# Substitutions in a minibinder against a bacterial Holliday junction resolvase

Target, a bacterial Holliday junction resolvase (possibly one domain of it): MGRLKSPKNKGDQYERELAKFLDEHIFDEDRQRVLRAPLSGGGRSFEHGGGMDVYGCPDIWIEAKRTEKFKVYPSIEQAENGIAAKGSGDIPVVFNRRNQMKTEDSAVVMRLGDWIKLYRAYLKAKGYKIKDDFTK

Starting binder, 83 residues: NEEEEFEKDLEKFLEMLKDNPGAIKALKELLEMAENPEKILEELEYQVDIMLPEFPNASPEEKAEIVAAVVKDKLEQFEEEQQ

Predicted starting complex, target first:
Amino acid sequence: MGRLKSPKNKGDQYERELAKFLDEHIFDEDRQRVLRAPLSGGGRSFEHGGGMDVYGCPDIWIEAKRTEKFKVYPSIEQAENGIAAKGSGDIPVVFNRRNQMKTEDSAVVMRLGDWIKLYRAYLKAKGYKIKDDFTK
Amino acid sequence: NEEEEFEKDLEKFLEMLKDNPGAIKALKELLEMAENPEKILEELEYQVDIMLPEFPNASPEEKAEIVAAVVKDKLEQFEEEQQ
């Protein structure tokens, strides 16, 4: 028997594919921990506890945009607004894919300061001398 | 006993979903289609344990909605992978 029903739309499918891709390439677990949000994004009964598109990646707030006309700053701001409302310390990260692209070829967009945090950690692991983080 | 553990886990899910016939249907479809229903149920429980802490202020009714959404999304993913 084939599918009993189609996915709601290609955006939902992108979120599932992205979640699976991130899970398979980041975490060494035998069960999938990176998952599409239980809401269809924004405005639902449990929006105060969540609003990102993909859960299960620690310390980041994921927005997933499948669109031909990608709006960079509004998308980052959407993530930042969710972070502020939840009071979390997550890093906003936006993933974008266009039609006819592979999910693995998604663009990843972040604020410069947040990207620097990640790159510093990477370089420290490779043995580079990196300035200490800001302290008072 | 694997059969007893599976039945206990299944009853736990059916109780959580008792007010959501669509989610119960989705769970049953998943288990019928799966090569290893015990692994699917174990994975669903794990995924619920990942998701529920993200909603610390959810009521019992909202937690049930979250569980239902996890089950329904797992079915959608499974069906997409069959294509």

The site lies mostly on target loops. Helix 3 of the binder runs past target residues E29 to L35 and on toward Y55 and K86. Binder helix 4 crosses the target's P38 and F46, then its positively charged R36, R16 and K20.

Every structure and outcome here reflects a computer model's picture of the interface, and none is a laboratory measurement. Each mutant is made from the running best, initially the starting binder, and compared with it.

## 1. E62F

Q: What happens with E62F, in binder helix 4?

A: It is predicted to be tolerated, with no real change, and is not kept. The glutamate rests against target F46, whereas the phenylalanine meets target L39, R44 and H48. The binder shifts, and its F55 and I66 lose target F46 while its loop finds new neighbors. These gains and losses may cancel.

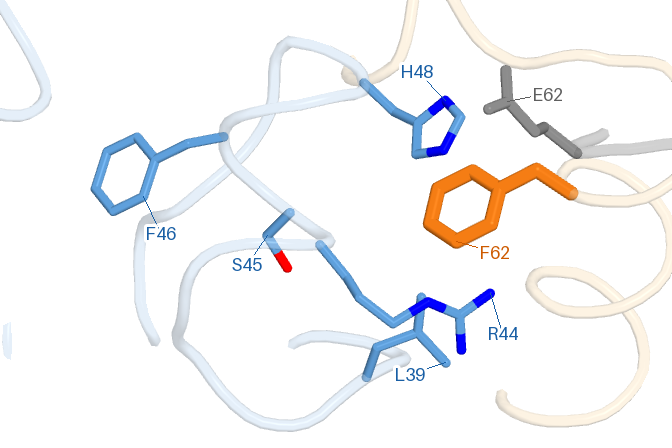
E62F near target L39, R44, S45, F46 and H48, with the old side chain gray, the new one orange and target residues blue. Here and below, any dashes link polar atoms that lie close in one sampled model; the description keeps to bonds found in a majority of the models.

## 2. I66L

Q: How does I66L, an exchange of isomers in helix 4, fare?

A: This mutant is predicted to be severely damaging. Isoleucine sits against target P38 and F46, but with leucine the binder cannot be placed reliably, so there are no new contacts to read. The fit may depend on where the side chain branches.

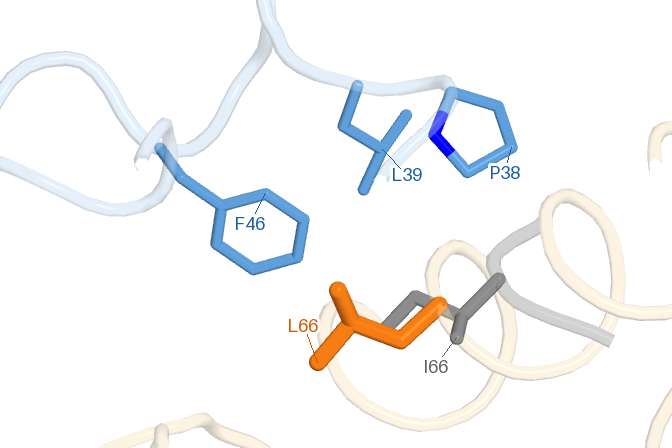
I66L beside target P38, L39 and F46.

## 3. A69V

Q: What does A69V do in helix 4?

A: Valine is predicted to be highly damaging. Both side chains touch target P38, but binder E43, on the other helix, loses its hydrogen bond to the backbone of target Q32. Two extra methyl groups may keep the binder from seating closely.

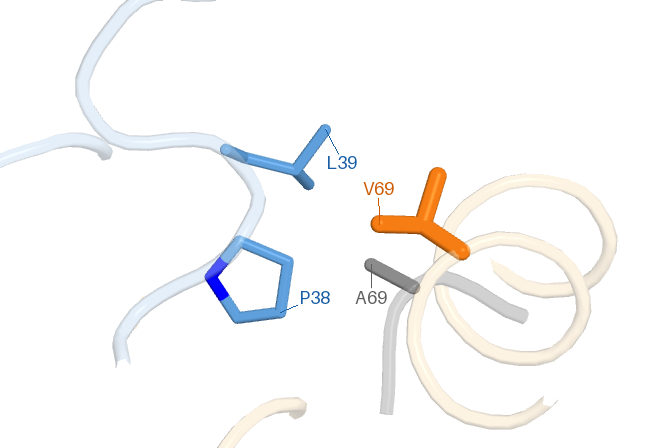
A69V with target P38 and L39.

## 4. E80Y

Q: What follows from E80Y, near the end of helix 4?

A: The substitution is predicted to be damaging. Glutamate lies against target Q13 and R16 and forms a salt bridge with the arginine. Tyrosine keeps Q13 and hydrogen-bonds to target E17, but gives up R16, and binder E43 loses its bond to target Q32. The new hydrogen bond seems a poor trade for the charge pair.

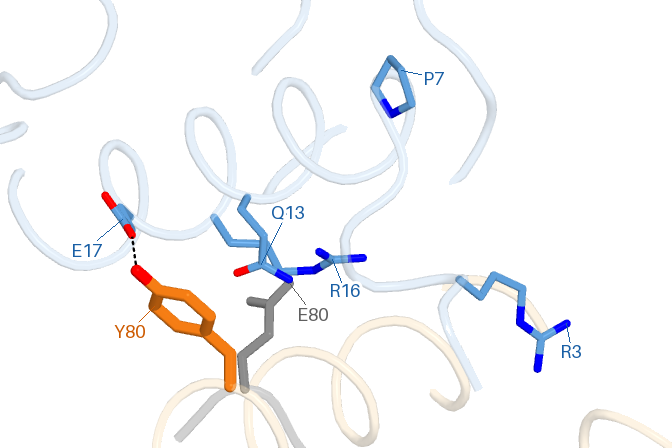
E80Y among target residues including Q13, R16 and E17.

## 5. Y46W

Q: How does helix 3 respond to Y46W?

A: The larger ring is predicted to be damaging. Binder Y46 hydrogen-bonds to target E29 and lies against R31 and R33. Tryptophan retains only R31, and the bond from binder E43 to target Q32 disappears. Its double ring may fit this stretch of loop poorly.

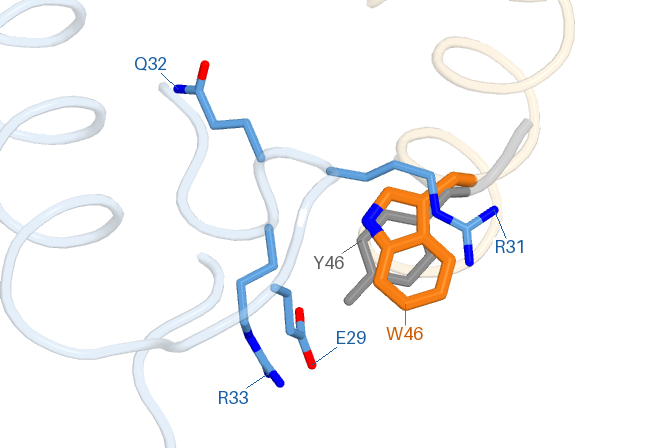
Binder Y46W with target E29, R31, Q32 and R33.

## 6. E80N

Q: What is the effect of E80N in helix 4?

A: It is predicted to be strongly damaging. The shorter, neutral asparagine only grazes target R16, with no salt bridge. The binder moves, its D73 no longer nestles against target R16 and R36, and its E43 loses the bond to target Q32. Together with E80Y, this suggests that the position needs glutamate's charge, and perhaps its reach.

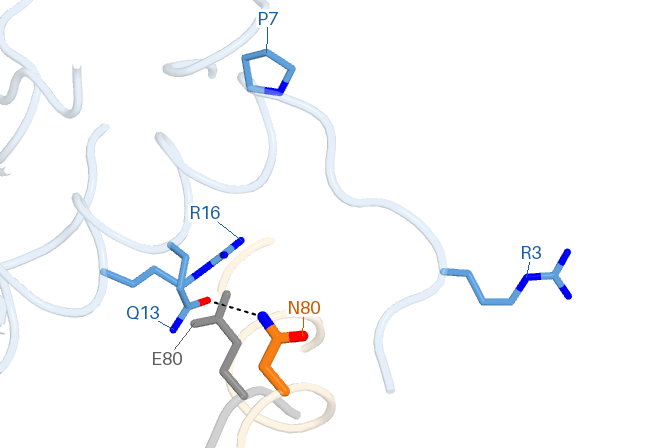
E80N near target R3, P7, Q13 and R16.

## 7. E42D

Q: What comes of E42D, in helix 3?

A: Aspartate is predicted to be advantageous, and this mutant becomes the running best. Either acid forms a salt bridge with target R31. Elsewhere, binder E65 gains a salt bridge with target R44 and a contact with target F46. Being one methylene shorter, aspartate may hold the same charge pair while letting the binder settle a little differently.

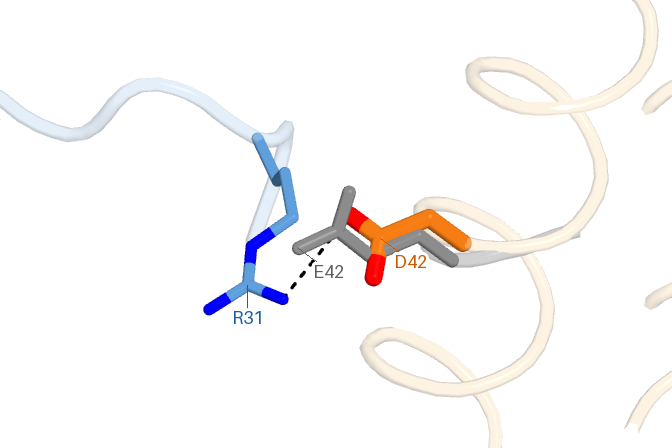
E42D beside target R31.

## 8. F55Y

Q: With D42 in place, how does F55Y fare in the loop between binder helices 3 and 4?

A: The added hydroxyl is predicted to be tolerated, a neutral change that is not carried forward. Both rings contact target P38 and Y55, while a contact with target E47 gives way to one with target F46. The aromatic ring they share probably does most of the work.

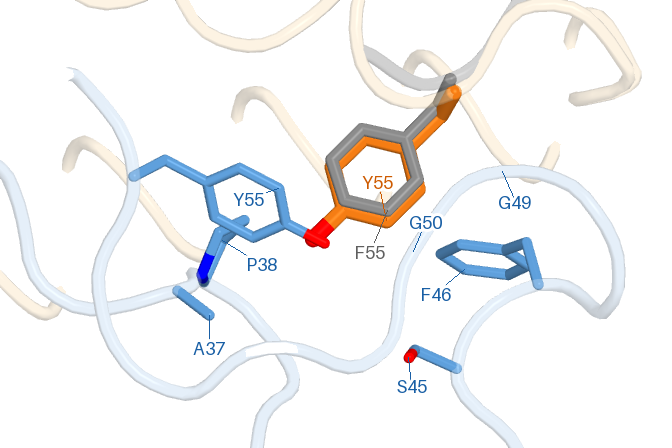
Binder F55Y among target residues including P38, F46 and Y55.

## 9. E43W

Q: What does E43W bring to helix 3?

A: This substitution is predicted to be very damaging. Like glutamate, tryptophan touches target R31 and hydrogen-bonds to the Q32 backbone, and it adds packing against target Q32 and L35. However, the binder repositions, and although new hydrogen bonds form, its F55 leaves target P38 and Y55. Local gains seem to come at the expense of that hydrophobic patch.

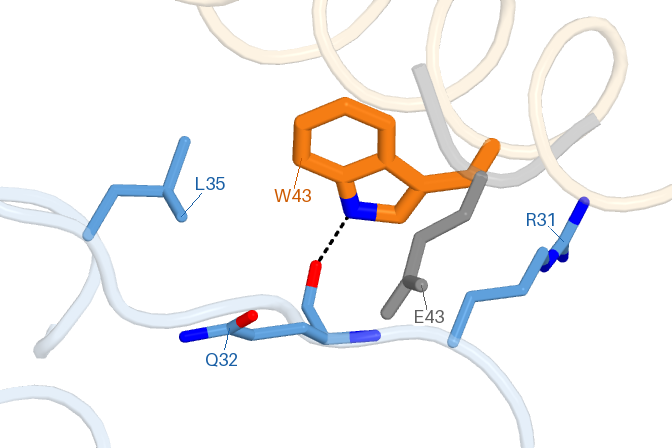
E43W with target R31, Q32 and L35.

## 10. Y46F

Q: What happens when Y46F removes a hydroxyl from helix 3?

A: The change is predicted to be advantageous, and it joins E42D in the running best. The hydrogen bond to target E29 goes, but the ring now lies against target E29 and Q32 as well as R31 and R33. Binder E65 loses its contact with target F46. Given the tryptophan result, a snug fit for a single ring appears to matter more than either bulk or the hydrogen bond.

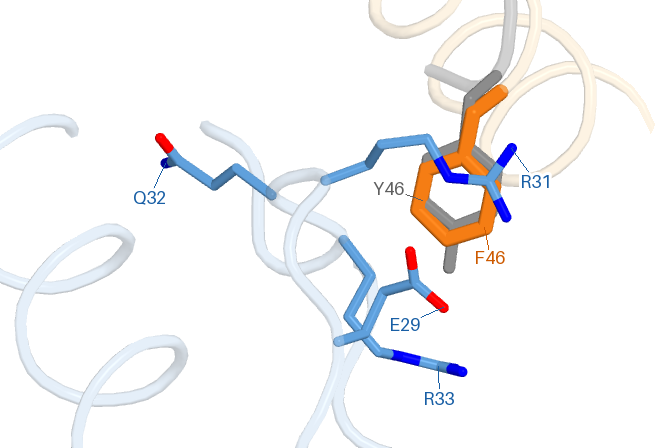
Binder Y46F beside target E29, R31, Q32 and R33.

## 11. M51I

Q: How does M51I, in helix 3, compare with the running best?

A: It is predicted to be tolerated, without gain, so methionine stays. Isoleucine keeps target P38 and Y55 but misses L35, and the backbone of binder E54 loses a hydrogen bond to target K86. A shorter hydrophobic side chain apparently covers enough of the patch.

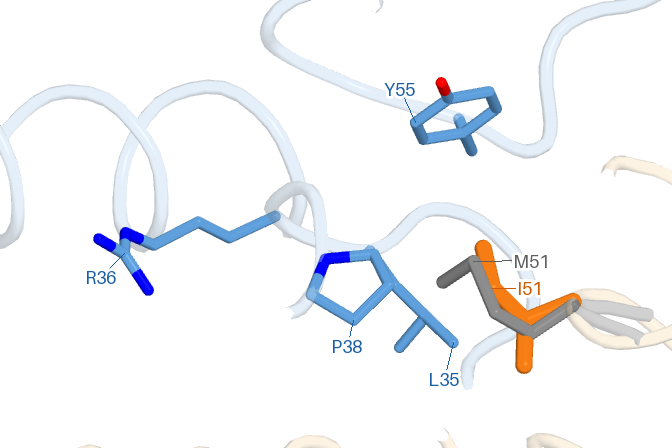
M51I with target L35, R36, P38 and Y55.

## 12. D19E

Q: What does D19E do in a binder loop?

A: Glutamate is predicted to be tolerated, leaving the running best unchanged. Neither acid makes a lasting contact with the target, which fits the lack of effect.

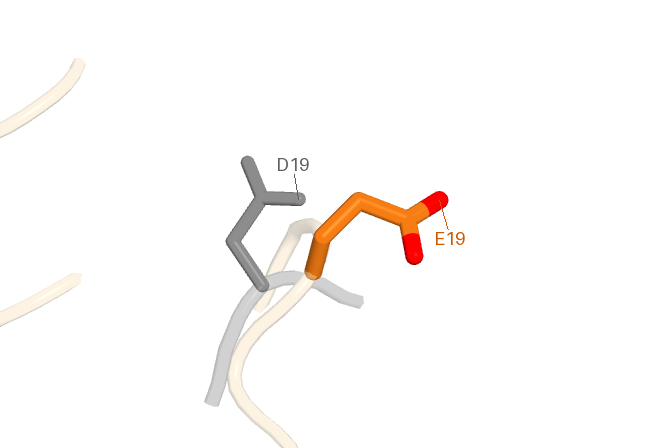
D19E, with no target residue near enough to draw.

## 13. D73G

Q: What is the result of D73G in helix 4?

A: Removing the side chain is predicted to be damaging. Aspartate lies against target R16 and R36 and forms salt bridges with both, whereas glycine holds on to neither. The backbone bond from binder E54 to target K86 also goes. The lost charge pairs are the likely cause, though glycine also tends to destabilize helices.

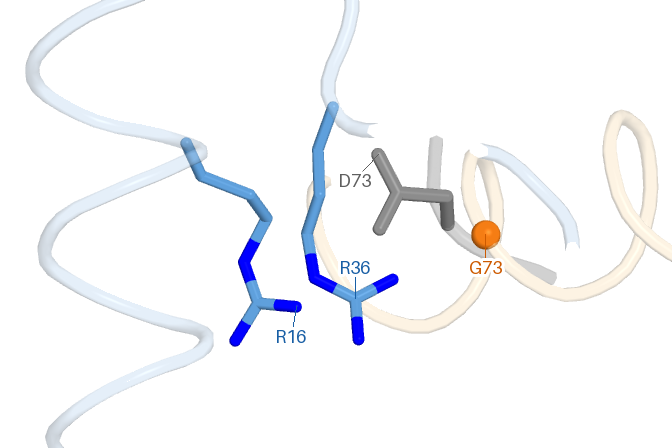
D73G with target R16 and R36.

## 14. K18E

Q: How does the charge reversal K18E fare in a binder loop?

A: It is predicted to be tolerated, making little difference, and is not retained. Neither lysine nor glutamate engages the target consistently, so the charge here probably matters little to the interface.

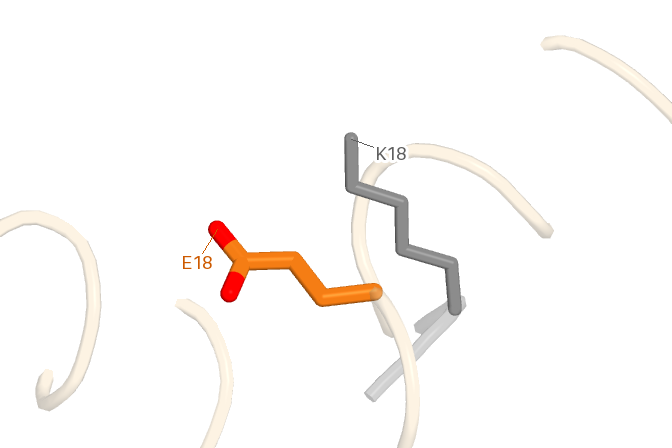
K18E, with no target residue within drawing range.

## 15. E43R

Q: How does the charge reversal E43R fare in helix 3?

A: Arginine is predicted to be severely damaging. It still touches target R31, but hydrogen-bonds to the backbone of target D30 instead of Q32, and binder E54 loses its backbone bond to target K86. A positive charge beside R31 may be unfavorable. Both substitutions tried here remove an acid and add bulk, and either factor could contribute.

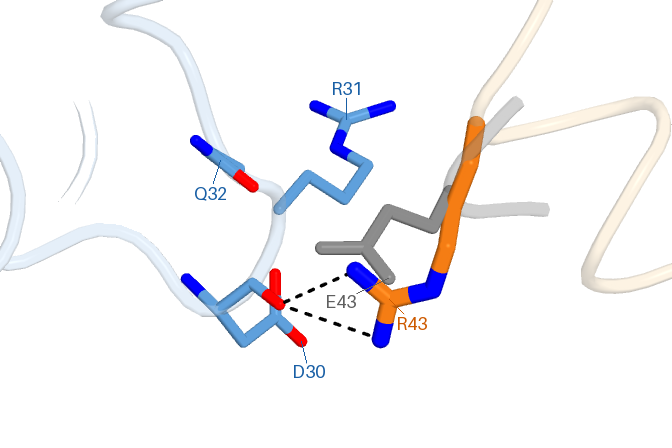
E43R near target D30, R31 and Q32.

## 16. D73Y

Q: What happens with D73Y in helix 4?

A: The mutant is predicted to be highly damaging. Tyrosine leans on target L35 and R36 but cannot replace the salt bridges to R16 and R36. Binder E43 and E54 lose their hydrogen bonds to target Q32 and K86, and binder F55 loses target P38. The larger penalty than with glycine suggests that bulk adds to the cost of losing the charge.

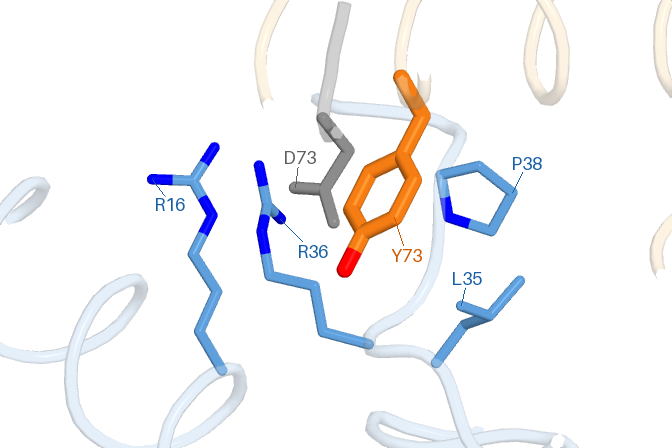
D73Y among target R16, L35, R36 and P38.

## 17. E54V

Q: What does E54V do in helix 3?

A: Valine is predicted to be damaging. It preserves the contact with target Y55 but loses both the salt bridge and the backbone hydrogen bond to target K86, while binder E65 regains target F46. Since M51I loses the same hydrogen bond without clear cost, the salt bridge is probably the more important loss.

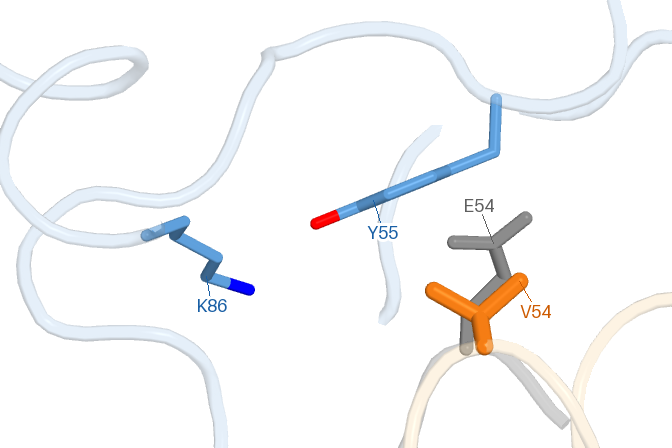
E54V beside target Y55 and K86.

## The resulting design

The overall best carries E42D/Y46F: NEEEEFEKDLEKFLEMLKDNPGAIKALKELLEMAENPEKILDELEFQVDIMLPEFPNASPEEKAEIVAAVVKDKLEQFEEEQQ

Relative to the starting binder, the pair is predicted to be strongly advantageous, and the interface is modelled with confidence.

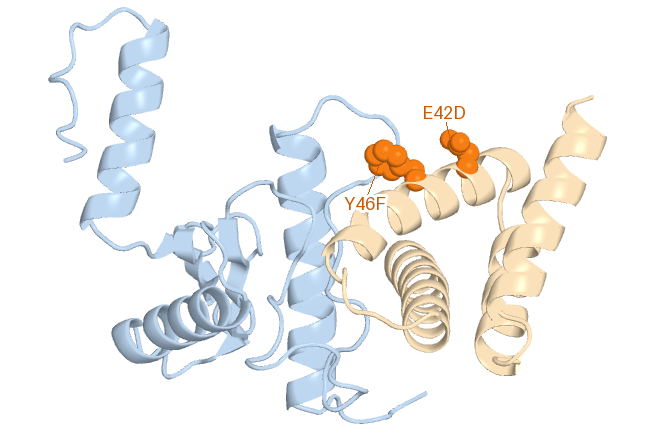
The whole complex, with the target pale blue, the binder pale orange and the E42D/Y46F side chains as orange spheres.

## What this target wants from a binder

The predictions favor acidic side chains facing the target's positive charges. Binder D42 pairs with target R31, binder E54 with target K86, binder D73 with target R16 and R36, and binder E80 with target R16. Aspartate is preferred to glutamate at binder position 42, while position 43 favors glutamate, bonded to the backbone of target Q32.

They also favor closely fitted nonpolar side chains. At binder position 46, phenylalanine suits the target loop from E29 to R33 better than tyrosine or tryptophan. Around target P38, the binder does best with isoleucine at 66 and a small alanine at 69, and it accepts methionine or isoleucine at 51 and phenylalanine or tyrosine at 55.

The predictions argue against giving up the acids at binder positions 43, 54, 73 and 80, adding bulk at 43, 46, 69 or 73, and moving the branch point at 66. Extra contacts at one position should always be weighed against what the rest of the interface loses.